The target is endoribonuclease L-PSP from Cyanophyceae, and the binder is an antibody Fv. The site is a mostly helical surface with adjoining loops.

Target sequence: MPKRVVYAPDVAIPVKAYSQAIDTGSLVFCSGQLAYDAKNDAVFSESAAEQTDYLMQNIQVILDAAGLQLRDVVKTTIFLTDMNDFVSVNEVYARYFDLDPPARSTIGVNALAKGAKVEIEVIASRT

Starting design: VH: EVQLVQSGAEVKKPGSSVKVSCKASGYTFTGYYISWVRQAPGQGLEWMGEINTYSGKTYYAQKFQGRVTITADESTSTAYMELSSLRSEDTAVYYCARPGLENPFAFKYWGQGTLVTVSS VL: NFMLTQPHSVSESPGKTVTISCTRSSGKISSKHLQWYQQRPGSAPTTVIYRAKKRPSGVPDRFSGSIDSSSNSASLTISGLKTEDEADYYCQSYSFKSSSWVFGGGTKLTVL

Folding the sequences together gives this model.
């Protein structure tokens, strides 16, 4: 089964060896999203909550380019550089996934690209 | 079709309380927050607070903290806003509103509004 | 917390173009959190623009939105004005710092 590269021009275009998402037909694998503002070469906000909303909107755009919606997400992984941000990140995240939320891992990490505080990757199902 | 249907207009005395209802239909009630927004005659929109209908957690604008209580009843798919210690400046149309699925930080659906008049 | 400032009123003739501004007092304005509502007399508000530039289904393409980072403002532009566009218009954003919704003061659009 051929893989298909998902392309969403309104989200930062990868300049390294990765795709915004890969569509396998039944599953769509989205690259981890940061609140990275390519025009300003900077993370959008110092607030983890604001970064979460920013990257969630990017995930929506990428899924839309694959013909999917957030309700099609079956798995998320949340990467935090500071677990003290968990509550504020979760409050924003929950507004996007309040009904029938996907399976989730939340993991503390040492650092994220561009000095971001939050990164989220998702897997969506077409069925 | 998503609908938010509010209780009818009320006339109240200063110092009393009012409780406005907002009955939701056409969707899973616990899947979306409900906000309350008011508008005094000739004035702009003013956010009062909201409730997470799943958890029951509430958020209030600082101006109304201590006077407003927002609740939800899943069994009837109804949200309530109670405003106490009413004054004449609380005369307004009170709206309930719900976000859309695509943007949880915007109000896509609005109730018809409930006029509350506070007069001595 | 921040305020959103709009002109009190604007007017323009049918067929012309009007622009309504919305200036954020502190912190950077964001296209990700900026909405425009239309409210006709006696009615509840309805969304005409969300996330600064997007139109809900059913909203005519003569409604458009933009952000100007240098003035820290958003704009609602209505081209080809019709008499039915006469309404109050509100911008709105969300304050993550205070977990609260923020509305602009509203702009009365008159179509003469």
């Amino acid at each position: 089964m051929p893989k298909r590269v998902v392309y969403a021009p309104d989200v930062a275009i990868p300049v390294k060896a990765y795709s915004q998402a890969i569509d396998t037909g039944s599953l769509v694998f989205c690259s981890g999203q940061l609140a990275y503002d390519a025009k300003n070469d900077a993370v959008f906000s110092e607030s983890a909550a604001e970064q979460t909303d920013y990257l969630m909107q990017n995930i929506q755009v990428i899924l839309d380019a694959a013909g999917l919606q957030l309700r099609d997400v079956v798995k998320t992984t949340i990467f935090l550089t500071d677990m003290n941000d968990f509550v504020s990140v979760n409050e924003v995240y929950a507004r996007y996934f309040d009904l029938d939320p996907p399976a989730r891992s939340t993991i503390g990490v040492n650092a994220l690209a561009k000095g971001a505080k939050v990164e989220i990757e998702v897997i969506a199902s077409r069925t | 079709e998503v609908q938010l249907v509010q209780s009818g207009a009320e006339v109240k005395k200063p110092g009393s309380s009012v409780k406005v209802s907002c009955k939701a239909s056409g969707y899973t009630f616990t899947g979306y927050y409900i906000s309350w927004v008011r508008q005094a005659p000739g004035q702009g929109l003013e956010w009062m607070g909201e409730i997470n209908t799943y958890s029951g957690k509430t958020y209030y604008a600082q101006k109304f903290q201590g006077r407003v209580t927002i609740t939800a009843d899943e069994s009837t798919s109804t949200a309530y806003m109670e405003l106490s210690s009413l004054r004449s400046e609380d005369t307004a149309v009170y709206y309930c509103a719900r976000p859309g699925l695509e943007n949880p930080f915007a109000f896509k659906y609005w109730g018809q509004g409930t006029l509350v008049t506070v007069s001595s | 917390n921040f305020m959103l400032t709009q002109p009190h009123s604007v007017s323009e003739s049918p067929g012309k173009t009007v622009t309504i501004s919305c200036t954020r007092s502190s912190g950077k304005i964001s296209s990700k959190h900026l909405q425009w509502y239309q409210q006709r007399p006696g009615s509840a508000p309805t969304t005409v623009i969300y996330r600064a530039k997007k139109r809900p289904s059913g909203v005519p393409d003569r409604f458009s939105g933009s952000i100007d980072s240098s003035s820290n403002s958003a704009s609602l532009t209505i081209s080809g004005l019709k008499t039915e566009d006469e309404a109050d218009y509100y911008c709105q954003s969300y304050s993550f710092k205070s977990s609260s919704w923020v509305f602009g003061g509203g702009t009365k659009l008159t179509v003469l």

The structures and outcomes described here are computed from a model and have not been measured. Numbering runs sequentially along each chain, without an antibody scheme. Binder residues are labelled heavy-chain or light-chain. Each step edits the working design, the best so far, and is compared with it.

Step 1. How does heavy-chain p.Glu102Thr / light-chain p.Lys32Tyr / light-chain p.Phe96Leu fare?

Prediction: It ranks far worse. Beforehand, heavy-chain Glu102 makes a backbone hydrogen bond with target Gln60, light-chain Lys32 engages target Tyr54, Gln57 and Asn58, and light-chain Phe96 lies against target Ala49, Glu50, Asp53 and Val92. The variant cannot be placed reliably, and no single edit can be blamed.

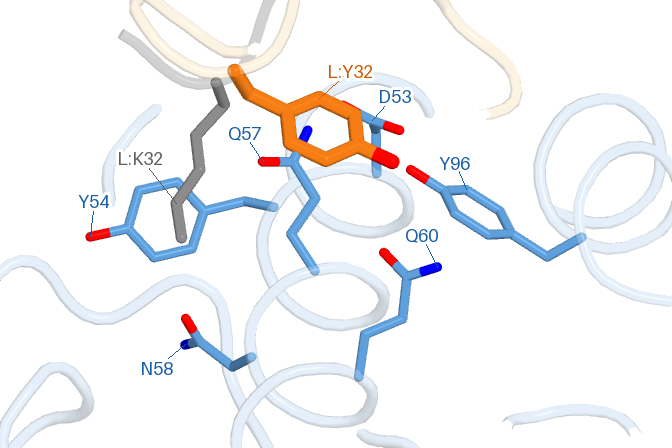
Light-chain p.Lys32Tyr is overlaid on the earlier pose, old side chain gray and new orange, with target residues including Tyr54, Gln57 and Asn58 in blue. The close-ups each come from a single predicted structure, whose polar contacts are dashed; some don't hold up in repeat predictions, and the text doesn't count them.

Step 2. What does heavy-chain p.Pro104Phe do?

Prediction: It is predicted to weaken binding greatly. This CDR-H3 proline rests against target Arg95 and Tyr96. Phenylalanine may be too bulky or may release a backbone shape that proline holds, though its own contacts are uncertain.

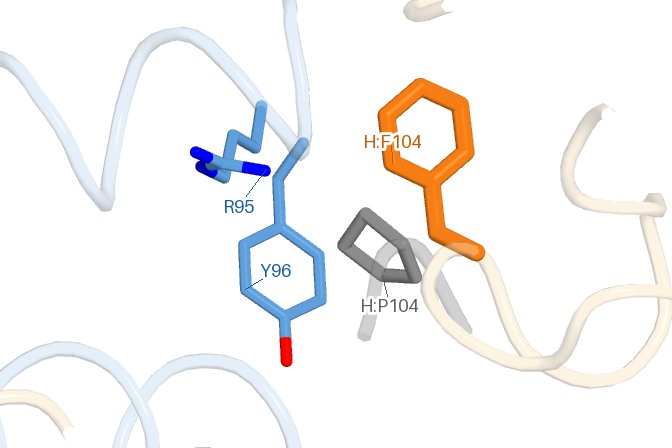
Heavy-chain p.Pro104Phe is overlaid on the earlier pose beside target Arg95 and Tyr96.

Step 3. What follows from heavy-chain p.Glu50Tyr?

Prediction: The variant comes out far behind. The CDR-H2 glutamate forms a salt bridge with target Arg95. Neutral tyrosine cannot supply that charge pairing, which may be why no dependable complex emerges.

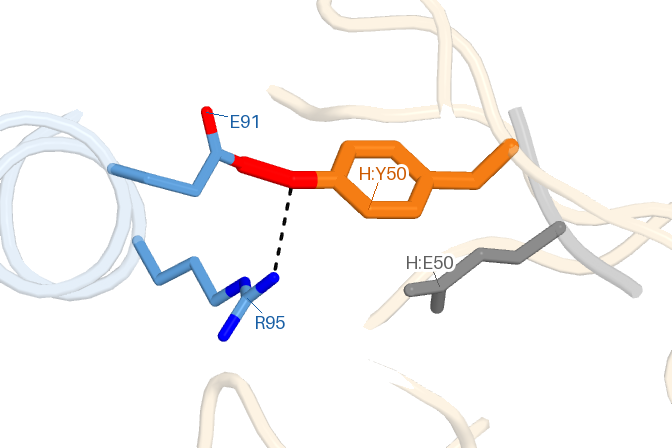
Heavy-chain p.Glu50Tyr appears with target Glu91 and Arg95.

Step 4. How does light-chain p.Phe96Lys compare?

Prediction: It is predicted to be very harmful. Lysine might seem suited to target Glu50 and Asp53, but the CDR-L3 ring it replaces also covers nonpolar target Ala49 and Val92. The new arrangement is unresolved; broad packing probably matters more here than opposite charge.

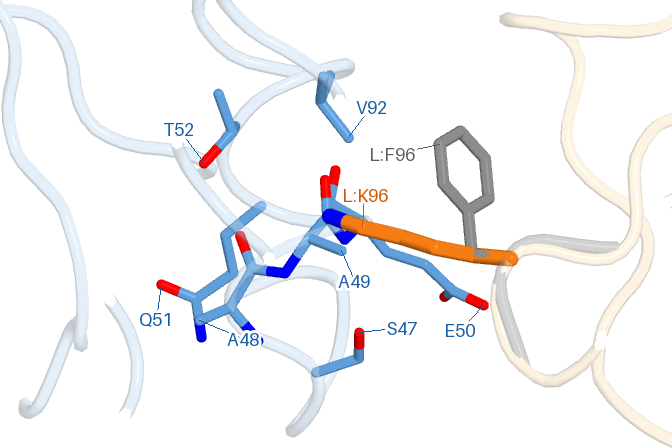
Light-chain p.Phe96Lys is overlaid on the earlier pose near target Ala49, Glu50 and Val92.

Step 5. What happens with heavy-chain p.Glu102Thr / heavy-chain p.Phe105Asn / light-chain p.His33Lys?

Prediction: The combination ranks much worse. Heavy-chain Phe105 ordinarily nestles among target Asp53, Val92, Arg95 and Tyr96, while light-chain His33 hydrogen-bonds to target Asp53. Losing either ring could be costly, but the variant has no trustworthy placement and its edits cannot be separated.

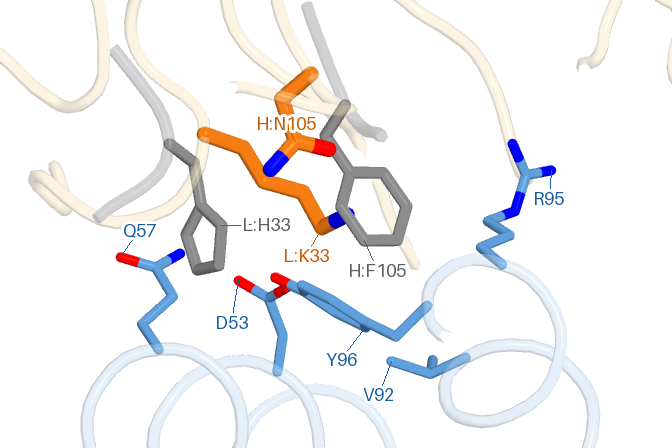
Heavy-chain p.Phe105Asn / light-chain p.His33Lys is overlaid on the earlier pose near target Asp53, Val92 and Arg95.

Step 6. What is the effect of heavy-chain p.Phe105Val?

Prediction: The variant is predicted to bind far more weakly, and its position on the target is unclear. Valine remains hydrophobic but is probably too short to span the surface from target Asp53 to Tyr96.

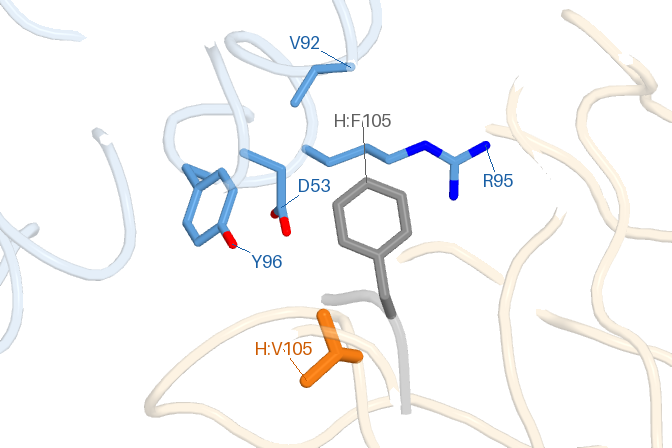
Heavy-chain p.Phe105Val is overlaid on the earlier pose among target Asp53, Val92, Arg95 and Tyr96.

Step 7. How does heavy-chain p.Phe105Tyr fare?

Prediction: It falls far behind. Tyrosine keeps the ring and adds a hydroxyl, which may be crowded or poorly satisfied near target Val92, although no reliable structure shows this. Together with valine, it suggests a close fit to phenylalanine.

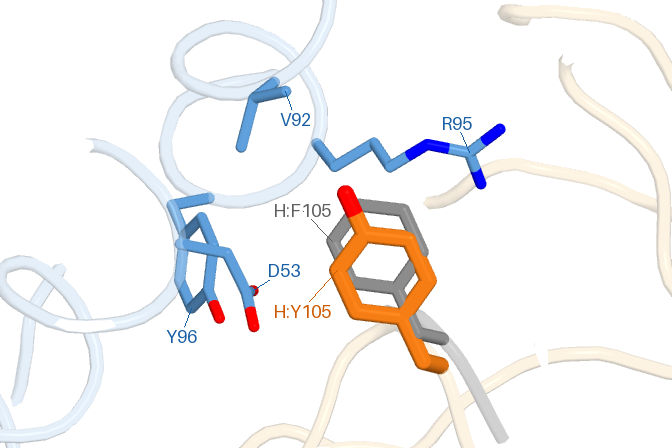
Heavy-chain p.Phe105Tyr appears among target Asp53, Val92, Arg95 and Tyr96.

Step 8. What comes of heavy-chain p.Gly31Asp / heavy-chain p.Leu101Phe / light-chain p.Arg51Lys?

Prediction: The set is predicted to be very harmful, leaving the complex ill defined. Heavy-chain Gly31 only grazes target Asp98 and Leu99, as heavy-chain Leu101 does target Gln60 and Arg71. Light-chain Arg51 hydrogen-bonds to target Gln57, Gln60 and Tyr96. Lysine may be unable to reproduce that network, but the other edits could contribute.

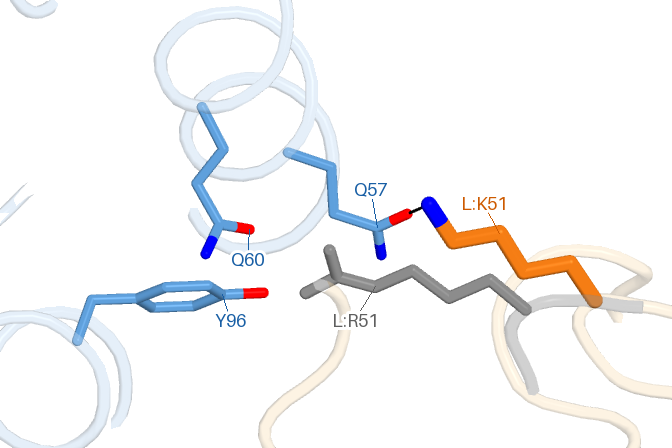
Light-chain p.Arg51Lys appears with target Gln57, Gln60 and Tyr96.

Step 9. What happens with heavy-chain p.Glu102Gly / heavy-chain p.Phe107Leu / light-chain p.Ser30Asn?

Prediction: The variant ranks better and becomes the working design. Heavy-chain Gly102 keeps the backbone hydrogen bond with target Gln60, and light-chain Asn30 leans on target Phe44 as serine did. Heavy-chain position 107 has no persistent target contact before or after. These contacts do not explain the gain or single out an edit.

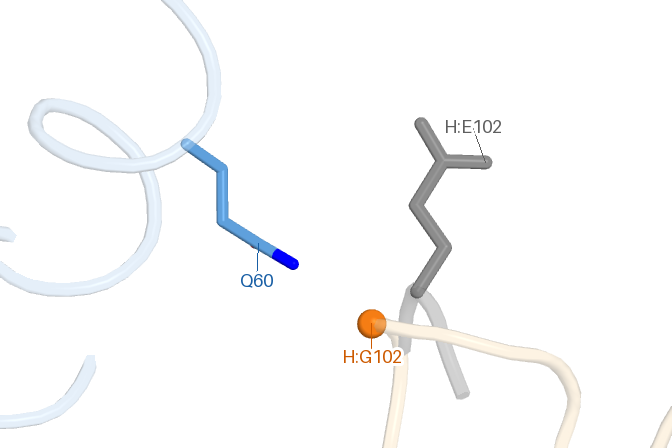
Heavy-chain p.Glu102Gly appears beside target Gln60.

Step 10. What does light-chain p.Phe96Asn do?

Prediction: It is predicted to weaken binding sharply, with no settled arrangement. Small, polar asparagine, like lysine earlier, probably cannot replace a flat ring spread across target Ala49, Glu50, Asp53 and Val92.

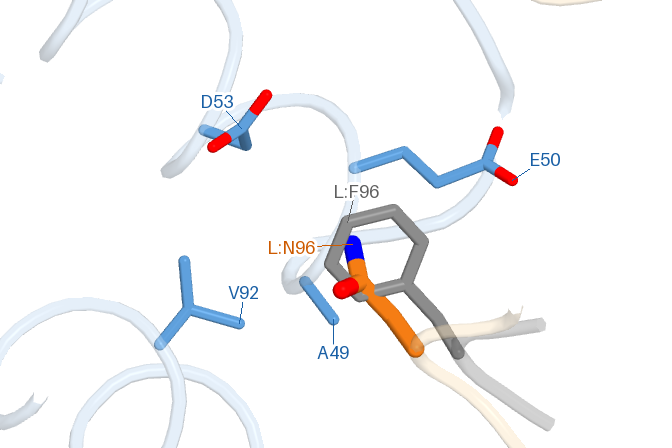
Light-chain p.Phe96Asn is overlaid on the earlier pose near target Ala49, Glu50, Asp53 and Val92.

Step 11. How does heavy-chain p.Pro104Leu / light-chain p.His33Tyr / light-chain p.Tyr94Met compare?

Prediction: It ranks far worse. Light-chain Tyr94 hydrogen-bonds to target Arg95, which heavy-chain Pro104 also touches, and light-chain His33 engages target Asp53. Disturbing the arginine's surroundings is a plausible cause, but the new contacts and each edit's share are unknown.

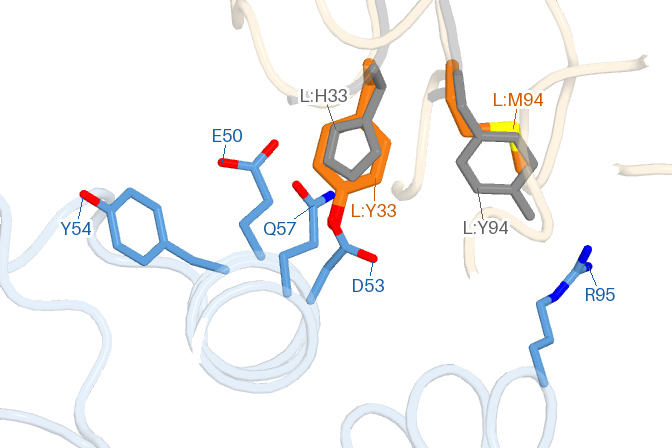
Light-chain p.His33Tyr / light-chain p.Tyr94Met is overlaid on the earlier pose near target Glu50, Asp53 and Arg95.

Step 12. What follows from heavy-chain p.Pro104Ile?

Prediction: The variant comes out far behind and cannot be positioned with confidence. As with phenylalanine, hydrophobicity seems insufficient beside target Arg95 and Tyr96. Proline's compact, constrained shape probably matters.

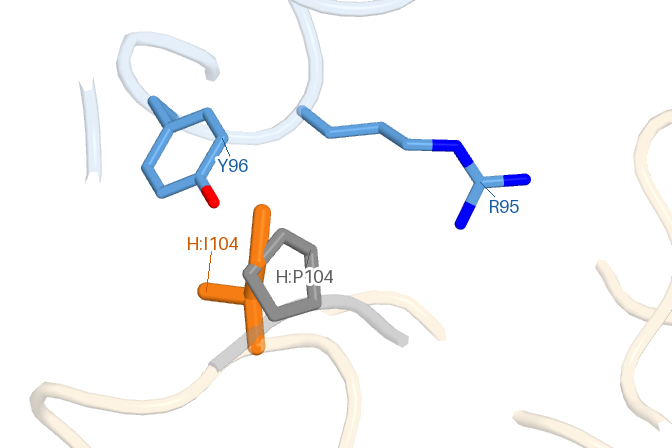
Heavy-chain p.Pro104Ile appears with target Arg95 and Tyr96.

Step 13. What is the effect of light-chain p.Ala52Gly?

Prediction: It comes out far ahead and is carried forward. Neither residue at this CDR-L2 position steadily touches the target, yet CDR-L1 contacts shift. Light-chain Lys28 now meets target Phe44, light-chain Lys32 regains its starting hydrogen bond to target Asn58, and light-chain His33 leaves target Asp53 to hydrogen-bond with target Glu50. Removing a methyl group and freeing the backbone may let neighbouring loops settle differently.

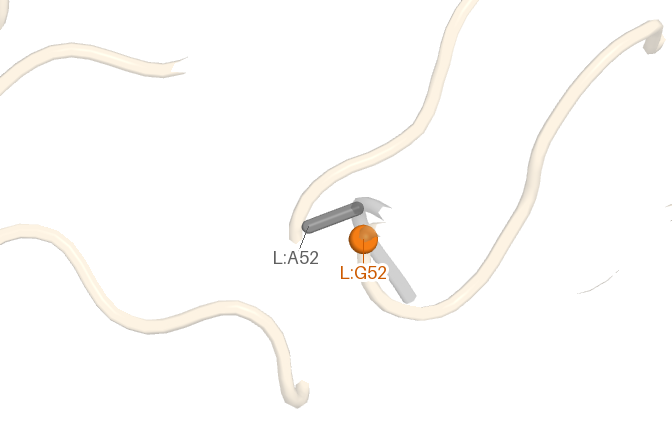
Light-chain p.Ala52Gly is shown with no target residue near enough to draw.

Step 14. What comes of heavy-chain p.Lys57Gly / heavy-chain p.Pro104Glu / light-chain p.Phe96Tyr?

Prediction: The variant is predicted to bind much more weakly. Glycine cannot keep the salt bridge from heavy-chain Lys57 to target Glu91, and the other edits alter packing positions already seen to be sensitive. No credible complex results, and the cause may be shared.

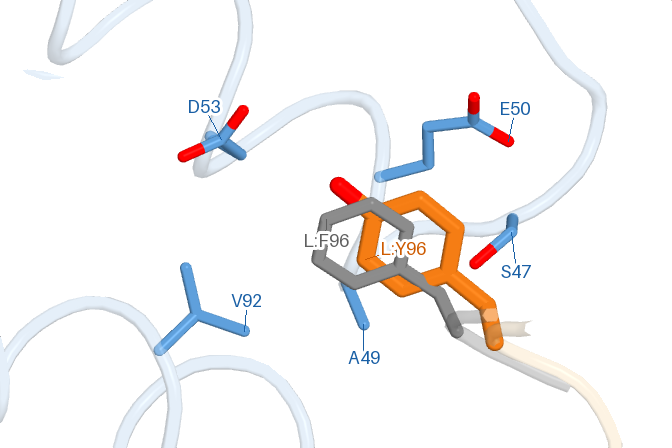
Light-chain p.Phe96Tyr is overlaid on the earlier pose near target Ala49, Glu50, Asp53 and Val92.

Step 15. How does light-chain p.His33Tyr fare?

Prediction: It ranks far worse. Tyrosine trades histidine's hydrogen bond to target Glu50 for one to target Asp53, and presses against both residues and target Phe44. Elsewhere, heavy-chain Gly102 gains a backbone hydrogen bond with target Gln57, and light-chain Ser99 bonds to target Glu91. However, light-chain Lys32 loses its packing and backbone bond with target Gln57 and meets target Phe44, which light-chain Lys28 leaves. The larger ring may displace CDR-L1 at a cost the new contacts cannot repay.

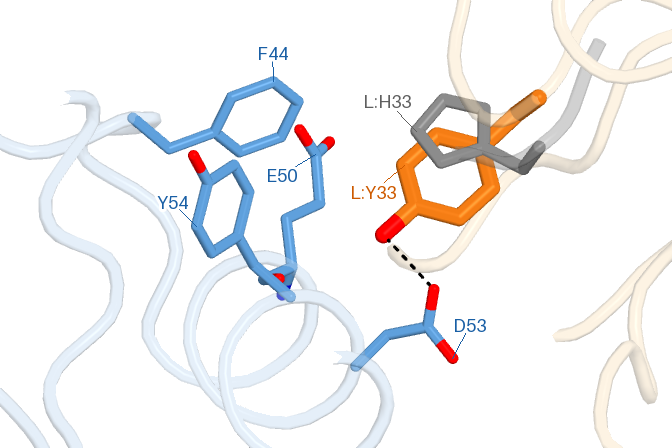
Light-chain p.His33Tyr appears with target Phe44, Glu50, Asp53 and Tyr54.

Step 16. What happens with light-chain p.Lys28Met / light-chain p.Asn30Glu / light-chain p.Phe96Leu?

Prediction: The set is predicted to be very harmful. Light-chain Lys28 and Asn30 both lie against target Phe44 beforehand. The new glutamate could repel target Glu50, and leucine covers less surface than phenylalanine, but an uncertain structure leaves both explanations open.

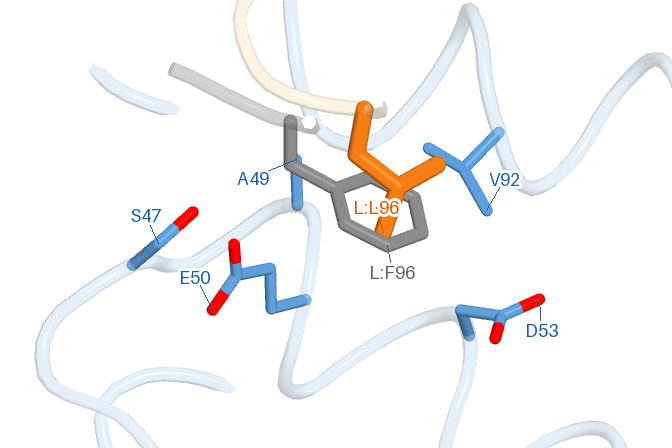
Light-chain p.Phe96Leu appears with target Ala49, Glu50, Asp53 and Val92.

Step 17. What does light-chain p.His33Asn do?

Prediction: It is predicted to strengthen binding and is kept. Asparagine only brushes target Glu50, giving up histidine's hydrogen bond, but light-chain Asn30 now bonds to that glutamate. Light-chain Arg51 also recovers its hydrogen bond to target Tyr96. A smaller side chain may give its neighbours room, which would also fit the tyrosine result.

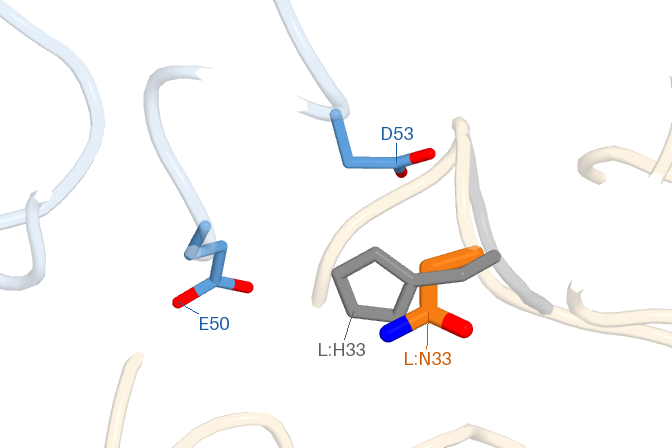
Light-chain p.His33Asn appears with target Glu50 and Asp53.

The best design overall comes from step 17 and ranks far better than the start. It carries heavy-chain p.Glu102Gly / p.Phe107Leu and light-chain p.Ser30Asn / p.His33Asn / p.Ala52Gly.

Final design: VH: EVQLVQSGAEVKKPGSSVKVSCKASGYTFTGYYISWVRQAPGQGLEWMGEINTYSGKTYYAQKFQGRVTITADESTSTAYMELSSLRSEDTAVYYCARPGLGNPFALKYWGQGTLVTVSS VL: NFMLTQPHSVSESPGKTVTISCTRSSGKINSKNLQWYQQRPGSAPTTVIYRGKKRPSGVPDRFSGSIDSSSNSASLTISGLKTEDEADYYCQSYSFKSSSWVFGGGTKLTVL

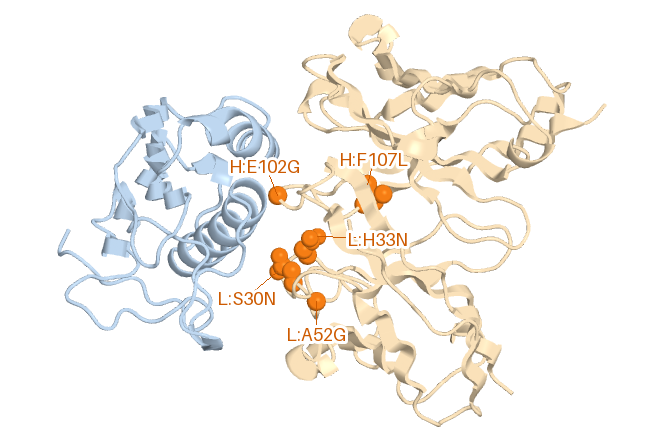
The whole final complex is shown with the target pale blue, the binder pale orange and side chains differing from the start as orange spheres.

Against this target, the predictions favor closely fitted packing: phenylalanine at heavy-chain 105 and light-chain 96 over target Asp53 and Val92, and proline at heavy-chain 104 against target Arg95 and Tyr96. They also favor an acidic heavy-chain 50 paired with target Arg95. The best design retains heavy-chain Lys57 opposite target Glu91, and the hydrogen bonds of light-chain Lys32 and Arg51 around target Gln57, though none of these was edited alone.

In the light-chain loops, the predictions favor small residues, glycine at 52 and asparagine at 33, which appear to help their neighbours reach target Phe44 and Glu50. They argue against tyrosine at light-chain 33 or heavy-chain 50, bulky substitutes for the proline, and replacing either packing phenylalanine, even by adding just a hydroxyl at heavy-chain 105.